The binder, an antibody Fv, covered a largely helical surface on its target, a cytoplasmic protein from Pseudomonadota. There a short stretch near the target's N-terminus met helices from its C-terminal part, forming a leucine-rich patch bordered by polar side chains.

Target sequence: MNDFDADALKRLVTVTMPFGKHKGTVIADLPGNYLNWFAREGFPPGQIGALLALMHELDHNGLSHLLRPLRGRT

Starting Fv: VH: EVQLVQSGAEVKKPGSSVKVSCKASGGTFRSYYFSWVRQAPGQGLEWMGAIDPEDGHKNYAQKFQGRVTITADESTSTAYMELSSLRSEDTAVYYCARTRKSSGTMDYWGQGTLVTVSS VL: NFMLTQPHSVSESPGKTVTISCTRSSGFLLKIIDQWYQQRPGSAPTTVIYEDDKRPSGVPDRFSGSIDSSSNSASLTISGLKTEDEADYYCQSSIPILLFAVFGGGTKLTVL

This is the structural model for those sequences.
Amino acid sequence: MNDFDADALKRLVTVTMPFGKHKGTVIADLPGNYLNWFAREGFPPGQIGALLALMHELDHNGLSHLLRPLRGRT
Amino acid sequence: EVQLVQSGAEVKKPGSSVKVSCKASGGTFRSYYFSWVRQAPGQGLEWMGAIDPEDGHKNYAQKFQGRVTITADESTSTAYMELSSLRSEDTAVYYCARTRKSSGTMDYWGQGTLVTVSS
Amino acid sequence: NFMLTQPHSVSESPGKTVTISCTRSSGFLLKIIDQWYQQRPGSAPTTVIYEDDKRPSGVPDRFSGSIDSSSNSASLTISGLKTEDEADYYCQSSIPILLFAVFGGGTKLTVL
Repeated sequence: MNDFDADALKRLVTVTMPFGKHKGTVIADLPGNYLNWFAREGFPPGQIGALLALMHELDHNGLSHLLRPLRGRT
Repeated sequence: EVQLVQSGAEVKKPGSSVKVSCKASGGTFRSYYFSWVRQAPGQGLEWMGAIDPEDGHKNYAQKFQGRVTITADESTSTAYMELSSLRSEDTAVYYCARTRKSSGTMDYWGQGTLVTVSS
Repeated sequence: NFMLTQPHSVSESPGKTVTISCTRSSGFLLKIIDQWYQQRPGSAPTTVIYEDDKRPSGVPDRFSGSIDSSSNSASLTISGLKTEDEADYYCQSSIPILLFAVFGGGTKLTVL
């Protein structure tokens, strides 16, 4: 198992959007159409862009419910 | 050696629930996930969900979310699957499978439990 | 939805080689691991390939697995086909970190 992947998944349910229309919203709670906008226009550079891309991938494939066991772990 | 023994066949009416057991022997129960897979007559394998008995974490296929409950009892080395609000299309053979945590490989399977839902 | 597509059926003569494809609906940033199962009528499935390309003890070396990341696909190849290889074959992808798996629709192999 890739420890880097586990860490990234935990960040999806803990890190909040640092800017824009949904600032302060946990990445995993972002609307699908907002994630789709980034997919069309380009994800930001750096770690936040990587988290948005990963979240978009889970959402696009109907897998976002699989993050549920990770929620509530602070 | 490693053996998964499931509870016997069941005949159920629509709207009821069924709970299938899967007793594991010949290994360390908490060291594996336990997965539930069903197969309707003449159809393919359908993954329903899995549980980690070590910490109780579980996930379900979206299709079954809200109707399926998967549990495990480490003291008896037994996994359970309960499916509620049964419909005729839930008629299937239900398998439990011991699943490697590192790969998701279902390396040992139970004999299957036929659940028939008829009105 | 994350889905696996297999051909519905394949057939080939004894002694020949068959390849069964399994195509994912999309690529993935997370690690995905593929398995292959054989199921004969009236029996539970058994593993013929695990962790993409490994054979369990007792599975003949004429069974081999491969993945092609560029096409998001996995393949099961059976060489030197025998009549006993006639069965249903399922690919399965897992994302172990998510406690998630999915099966392909299955492929009926007929040995003519």

At the start, the light-chain CDR-L1 loop lay against target Ala53, Leu54, Glu57, Asn61 and Leu63, while CDR-L3 reached target Asp5, Ala6, Leu9, Leu63 and Leu66. Heavy-chain residues met target His65, Leu66 and Pro69. Numbering is sequential along each chain and follows no antibody scheme.

None of these binders was made or tested, so all structures and binding effects are predictions. Each mutant was built on, and compared with, the best design so far, called the baseline.

## Mutant 1: light-chain L29I and L30A

Light-chain Leu29 rested against target Ala53, Leu54 and Glu57, with a backbone hydrogen bond to Glu57, and light-chain Leu30 touched target Leu54. The L29I/L30A mutant looked like a worse binder than the baseline in the predictions. It could not be placed reliably on the target. Branching closer to the backbone at 29 or trimming the side chain at 30 may have loosened the hydrophobic packing.

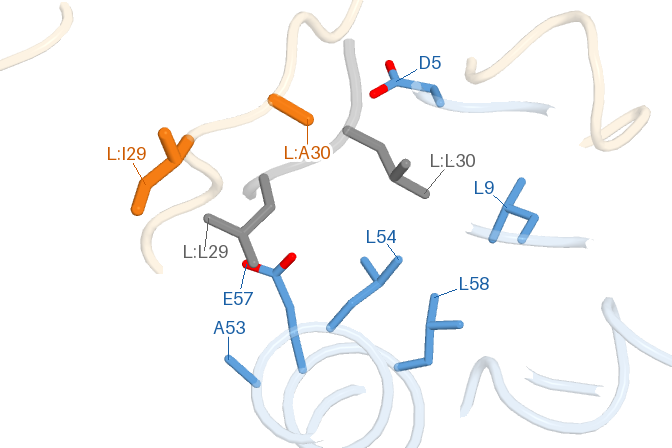
Light-chain L29I and L30A laid onto the earlier design's pose, with old side chains in gray, new ones in orange and target residues, including Ala53, Leu54 and Glu57, in blue. In every panel, a dashed line is a polar contact in that particular model; the description keeps to bonds found in a majority of the models.

## Mutant 2: light-chain F28G

F28G removed the side chain of light-chain Phe28, which lay against target Glu57, Asn61 and Leu63. The mutant was expected to bind more weakly than the baseline, and its position on the target was uncertain. Glycine offers almost no packing surface and makes a loop more flexible, and either effect could have mattered.

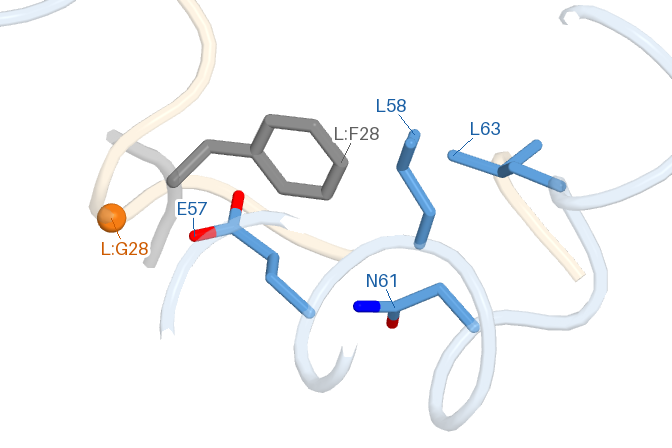
Light-chain F28G beside target Glu57, Leu58, Asn61 and Leu63.

## Mutant 3: light-chain F28I

F28I exchanged the same ring, over target Glu57, Asn61 and Leu63, for a branched aliphatic group. In simulations of the complex, this mutant was predicted to bind about as favorably as the baseline, which was retained. Isoleucine only grazed target Asn2, Glu57, Leu58 and Leu63, so the position apparently benefited from a side chain without needing an aromatic one.

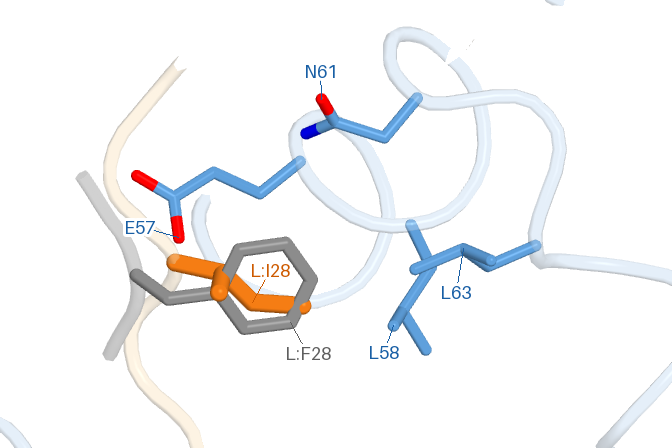
Light-chain F28I beside target Glu57, Leu58, Asn61 and Leu63.

## Mutant 4: light-chain L29N

L29N put a small amide where light-chain Leu29 had met target Ala53, Leu54 and Glu57. As modelled, it looked like a poorer binder than the baseline. No dependable bound structure emerged, but asparagine is close to leucine in size, so lost hydrophobic contact was a plausible cause.

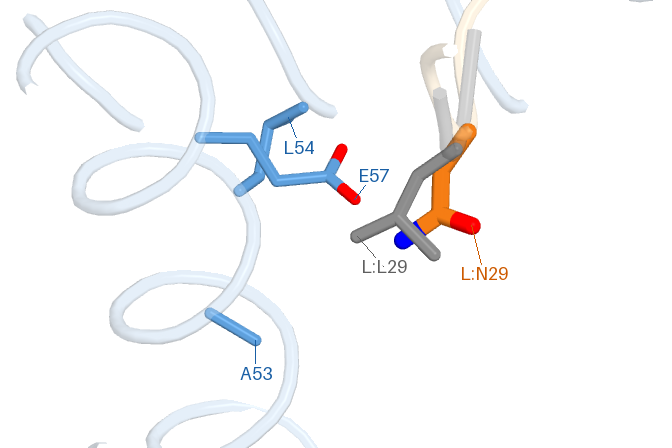
Light-chain L29N near target Ala53, Leu54 and Glu57.

## Mutant 5: light-chain I97L and L99K

In CDR-L3, light-chain Ile97 touched target Asp5, Ala6 and Leu9, while light-chain Leu99 had no lasting contact. The I97L/L99K mutant was predicted to bind more strongly and became the baseline.

Light-chain Leu97 kept those partners and added target Phe4, which light-chain Leu30 now touched too, although heavy-chain Asn59 lost target Pro69. Light-chain Lys99 formed no persistent contact. Better packing around target Phe4 may explain the gain, but the two mutations were not separated.

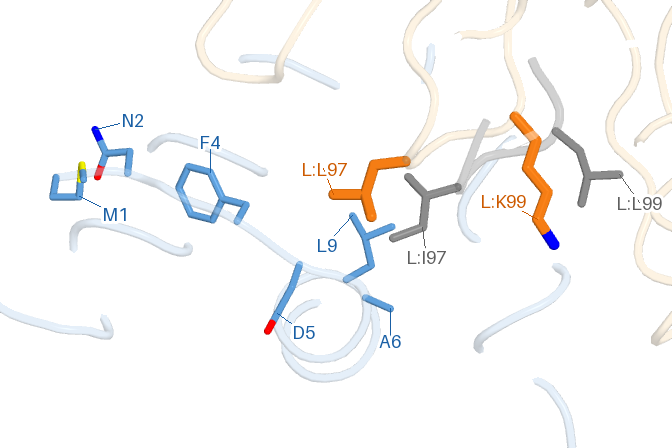
Light-chain I97L and L99K with target Phe4, Asp5, Ala6 and Leu9.

## Mutant 6: light-chain S26Q

S26Q lengthened light-chain Ser26, which only brushed target Asn61. In the modelled complex, the mutant bound about as favorably as the baseline, and it was not kept. Glutamine skimmed target His60 and Asn61, probably too lightly to matter.

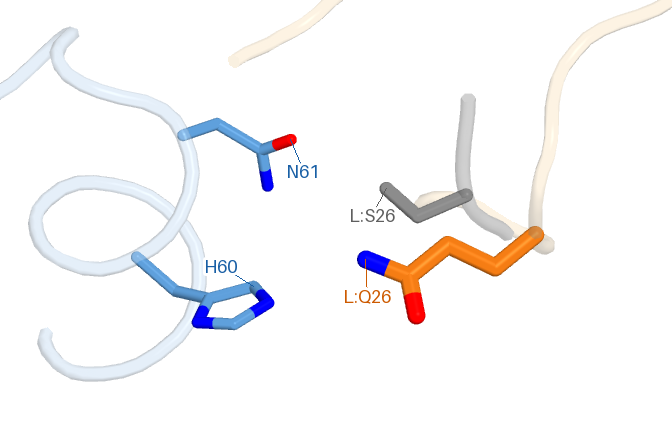
Light-chain S26Q near target His60 and Asn61.

## Mutant 7: light-chain L98V and F100Y

Light-chain Leu98 sat against target Leu9, Leu58 and Leu66, and light-chain Phe100 against target Leu63 and Leu66. The predictions made the L98V/F100Y mutant look like a worse binder than the baseline, with no trustworthy placement. Valine has less reach than leucine, and tyrosine brings a hydroxyl that is costly to bury. Either could have suited this cluster of leucines poorly.

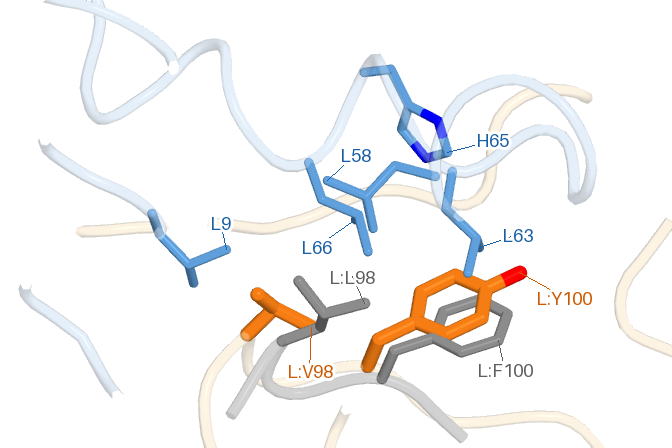
Light-chain L98V and F100Y among target Leu9, Leu58, Leu63 and Leu66.

## Mutant 8: light-chain F28L

F28L placed leucine where light-chain Phe28 still touched target Glu57, Asn61 and Leu63. Stronger binding was expected of this mutant, and it became the baseline. Leucine kept only the packing against target Glu57, so the contacts did not explain the gain. Its shape may have fitted the loop better than either phenylalanine or isoleucine.

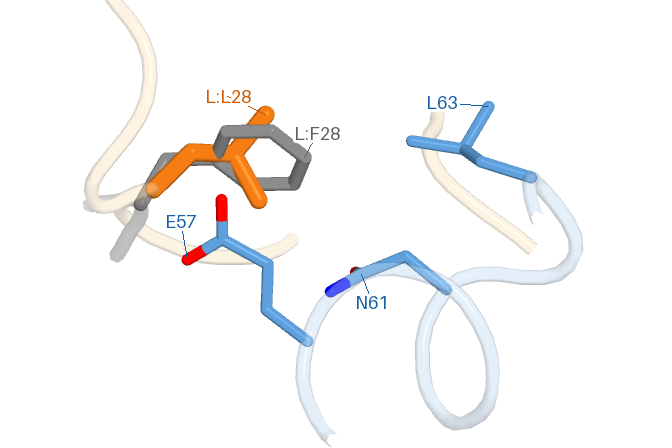
Light-chain F28L beside target Glu57, Asn61 and Leu63.

## Mutant 9: light-chain L29W and L30Y

Light-chain Leu29 now touched target Phe4, Ala53 and Glu57, and light-chain Leu30 touched target Phe4 and Leu54. Both made backbone hydrogen bonds to target Glu57. In the models, the L29W/L30Y mutant looked like a far worse binder than the baseline.

Tryptophan lay on target Ala53 and Leu54, while tyrosine met target Asp5, Leu9 and Leu54 and hydrogen-bonded to the Asp5 backbone. Some contacts formed elsewhere, but the bonds to target Glu57 disappeared, as did the backbone bond between light-chain Phe2 and target Asn61. Together, the bulky rings probably shifted how the binder sat.

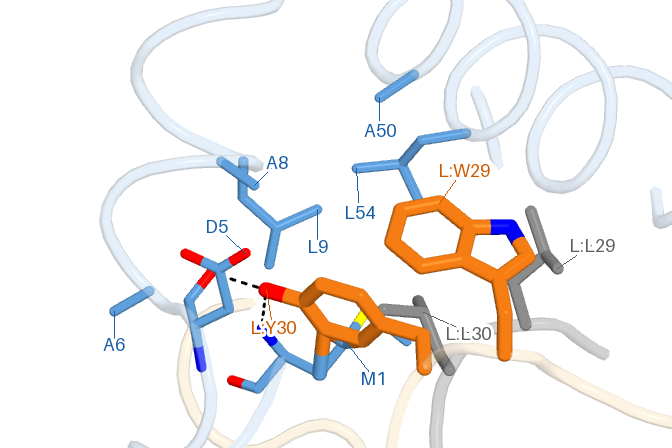
Light-chain L29W and L30Y with target Asp5, Ala6, Leu9 and Leu54.

## Mutant 10: light-chain L29N on the updated baseline

This time L29N replaced a leucine that touched target Phe4, Ala53 and Glu57. Binding was again predicted to be weaker than the baseline's. Asparagine kept target Phe4 and the backbone bond to Glu57, but no longer packed against Ala53 or Glu57, and light-chain Leu30 lost its own bond to that glutamate. These losses apparently outweighed new packing by light-chain Phe2 on target Asn61 and Leu63.

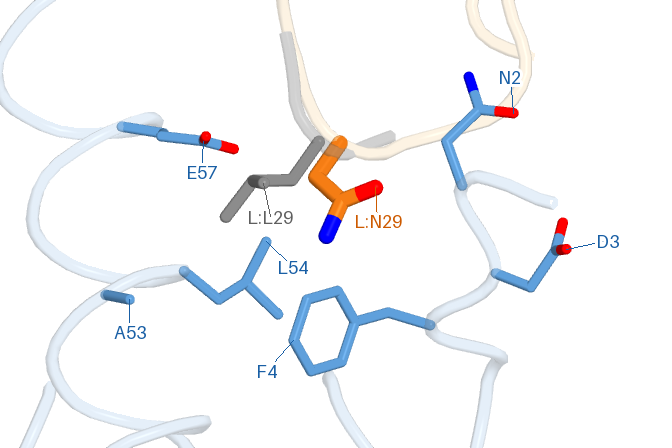
Light-chain L29N near target Phe4, Ala53, Leu54 and Glu57.

## Mutant 11: heavy-chain H57T and light-chain L28F

Heavy-chain His57 grazed target Pro69, and light-chain Leu28 rested on target Glu57. In simulations, the H57T/L28F mutant was predicted to bind less favorably than the baseline.

Threonine had no lasting contact. Phenylalanine regained target Asn61 and Leu63, but losses elsewhere included the bond from light-chain Leu30 to target Glu57 and the contact of light-chain Leu97 with target Leu9. This agreed with the earlier preference for leucine at 28, though H57T could have contributed.

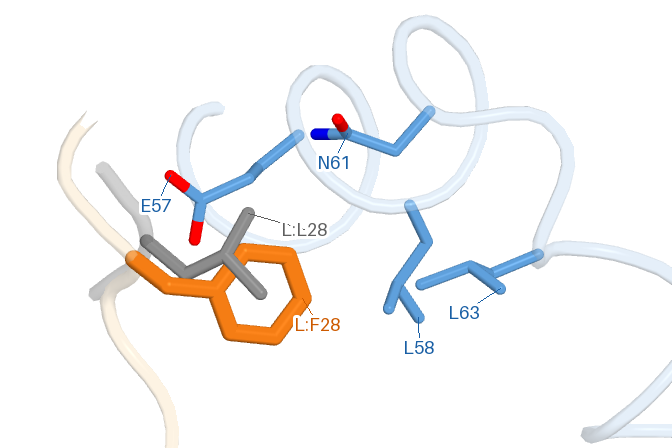
Light-chain L28F beside target Glu57, Leu58, Asn61 and Leu63.

## Mutant 12: heavy-chain H57T and R100P

Here H57T, at the fringe near target Pro69, was paired with R100P in CDR-H3, where heavy-chain Arg100 had no consistent partner on the target. The modelled mutant looked like neither a better nor a worse binder, so the baseline stood. Neither new residue engaged the target steadily. Unless their effects cancelled, both mattered little, which pointed to light-chain L28F as the likelier cost in the previous mutant.

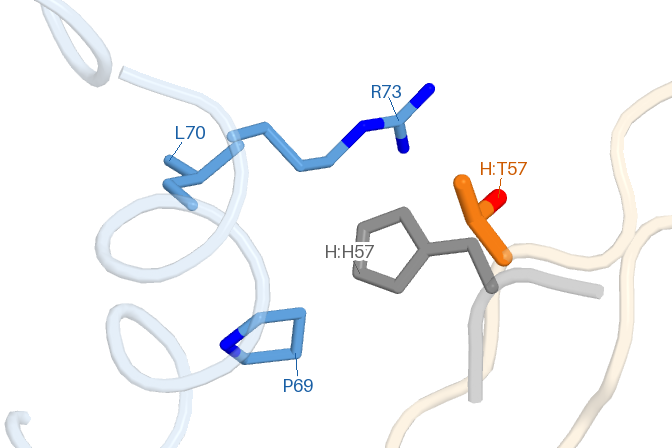
Heavy-chain H57T near target Pro69, Leu70 and Arg73.

## Mutant 13: light-chain L29H

L29H introduced an imidazole ring where light-chain Leu29 met target Phe4, Ala53 and Glu57. The mutant was expected to bind more strongly and took over as the baseline.

Histidine kept the packing on target Phe4 and Glu57 and the backbone bond to Glu57. It added a side-chain hydrogen bond to that glutamate and a backbone-to-backbone bond with Phe4, although light-chain Leu30 lost its bond to target Glu57. Histidine probably suited this partly polar site because its compact ring can both pack and donate a hydrogen bond.

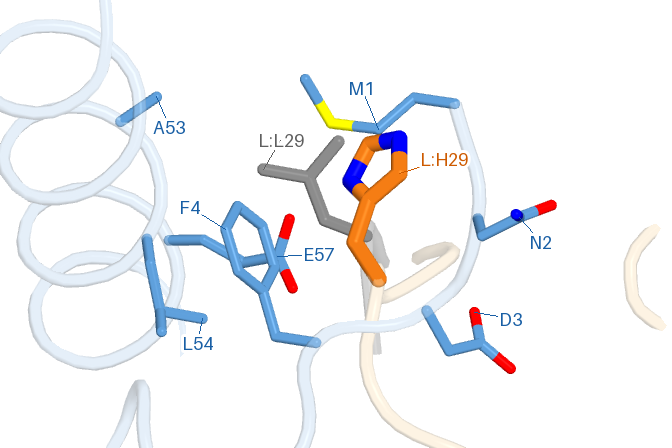
Light-chain L29H with target Asp3, Phe4, Ala53 and Glu57.

## Mutant 14: light-chain L28R and L98Y

Light-chain Leu28 now touched target Glu57, Asn61 and Leu63, and light-chain Leu98 touched target Leu9 and Leu66. The L28R/L98Y mutant was computed to bind far less favorably than the baseline and had no reliable bound arrangement. A charge beside target Leu63, a large ring crowding target Leu9 and Leu66, or both could have been responsible.

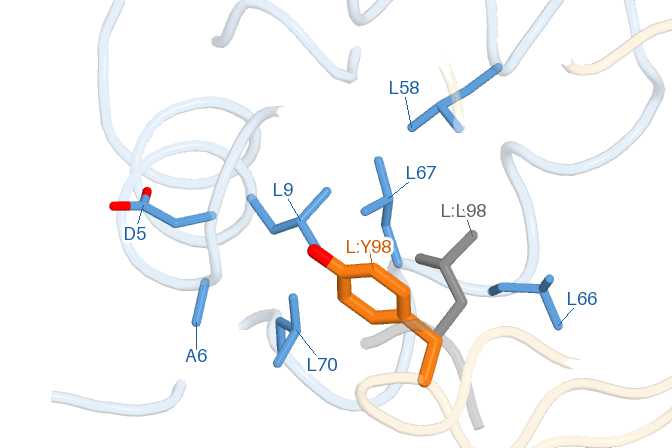
Light-chain L98Y laid onto the earlier design's pose, among target Leu9, Leu58, Leu66 and Leu67.

## Mutant 15: light-chain F100N

F100N replaced light-chain Phe100, which covered target Leu63 and Leu66. By prediction, the mutant looked like a much worse binder than the baseline, and its placement was uncertain. A short polar amide presumably could not cover those leucines as the broad nonpolar ring had.

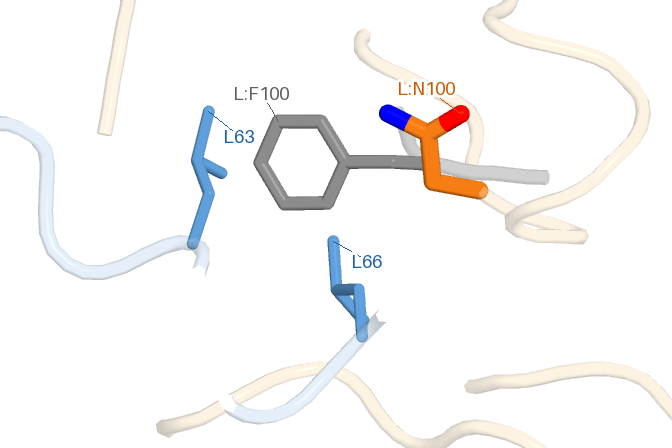
Light-chain F100N beside target Leu63 and Leu66.

## Mutant 16: light-chain H29R

H29R replaced light-chain His29, which packed against and hydrogen-bonded with target Phe4 and Glu57. The mutant was predicted to bind more weakly than the baseline. Arginine preserved the packing and backbone bonds and formed a salt bridge with target Glu57, while light-chain Leu28 lost target Asn61. The salt bridge may not have repaid the cost of ordering and partly desolvating a long, charged side chain.

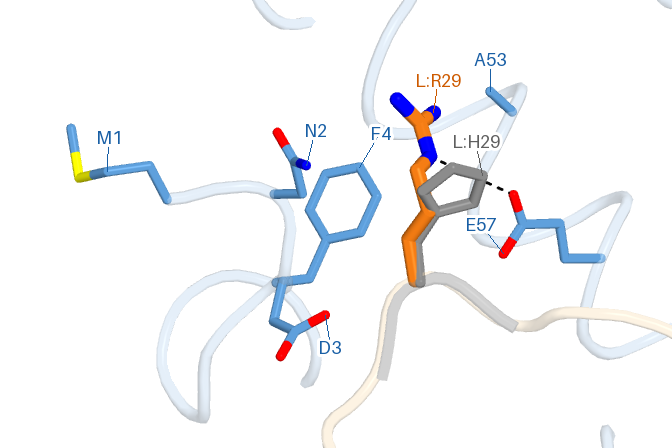
Light-chain H29R with target Asp3, Phe4, Ala53 and Glu57.

## The best design and what the target favored

Mutant 13 was the best of the series, carrying light-chain F28L, L29H, I97L and L99K. It was predicted to bind far better than the starting Fv, and its interface was modelled with confidence.

Final Fv: VH: EVQLVQSGAEVKKPGSSVKVSCKASGGTFRSYYFSWVRQAPGQGLEWMGAIDPEDGHKNYAQKFQGRVTITADESTSTAYMELSSLRSEDTAVYYCARTRKSSGTMDYWGQGTLVTVSS VL: NFMLTQPHSVSESPGKTVTISCTRSSGLHLKIIDQWYQQRPGSAPTTVIYEDDKRPSGVPDRFSGSIDSSSNSASLTISGLKTEDEADYYCQSSIPLLKFAVFGGGTKLTVL

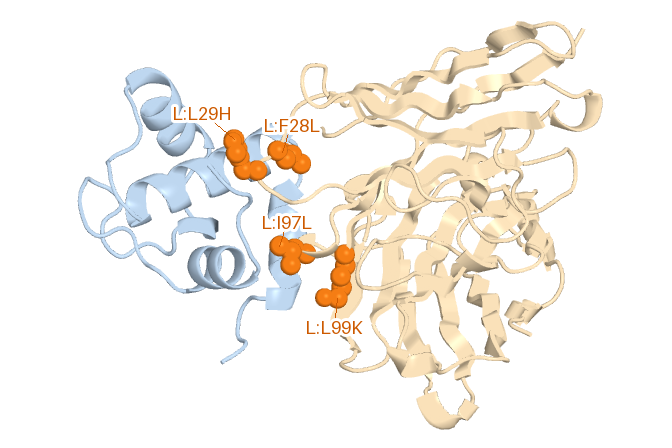
The whole final complex, with the target in pale blue, the binder in pale orange and side chains that differ from the start as orange spheres.

The predictions favored an interface carried mainly by the light chain. In CDR-L3, they favored nonpolar side chains over the target's leucines: light-chain Leu97 on target Leu9, light-chain Leu98 on target Leu9 and Leu66, and light-chain Phe100 on target Leu63 and Leu66. The evidence was clearest for Phe100, since the other two were changed only in pairs.

In CDR-L1, they favored leucine at light-chain position 28 and histidine at 29, where a compact hydrogen-bond donor could engage target Phe4 and Glu57. Light-chain Leu30 covered target Phe4 and Leu54. Framework residues added backbone hydrogen bonds, from light-chain Phe2 to target Asn61 and from heavy-chain Tyr60 and Gln62 to target His65, though these were never varied.

On the light chain, the predictions disfavored glycine at 28, asparagine at 29 or 100, and arginine in place of His29. They also disfavored the pairs L29I/L30A and L98V/F100Y and, most strongly, the bulky pairs L29W/L30Y and L28R/L98Y. Overall, the predicted preference was for nonpolar cover on the leucine patch and moderately sized side chains at its polar edge.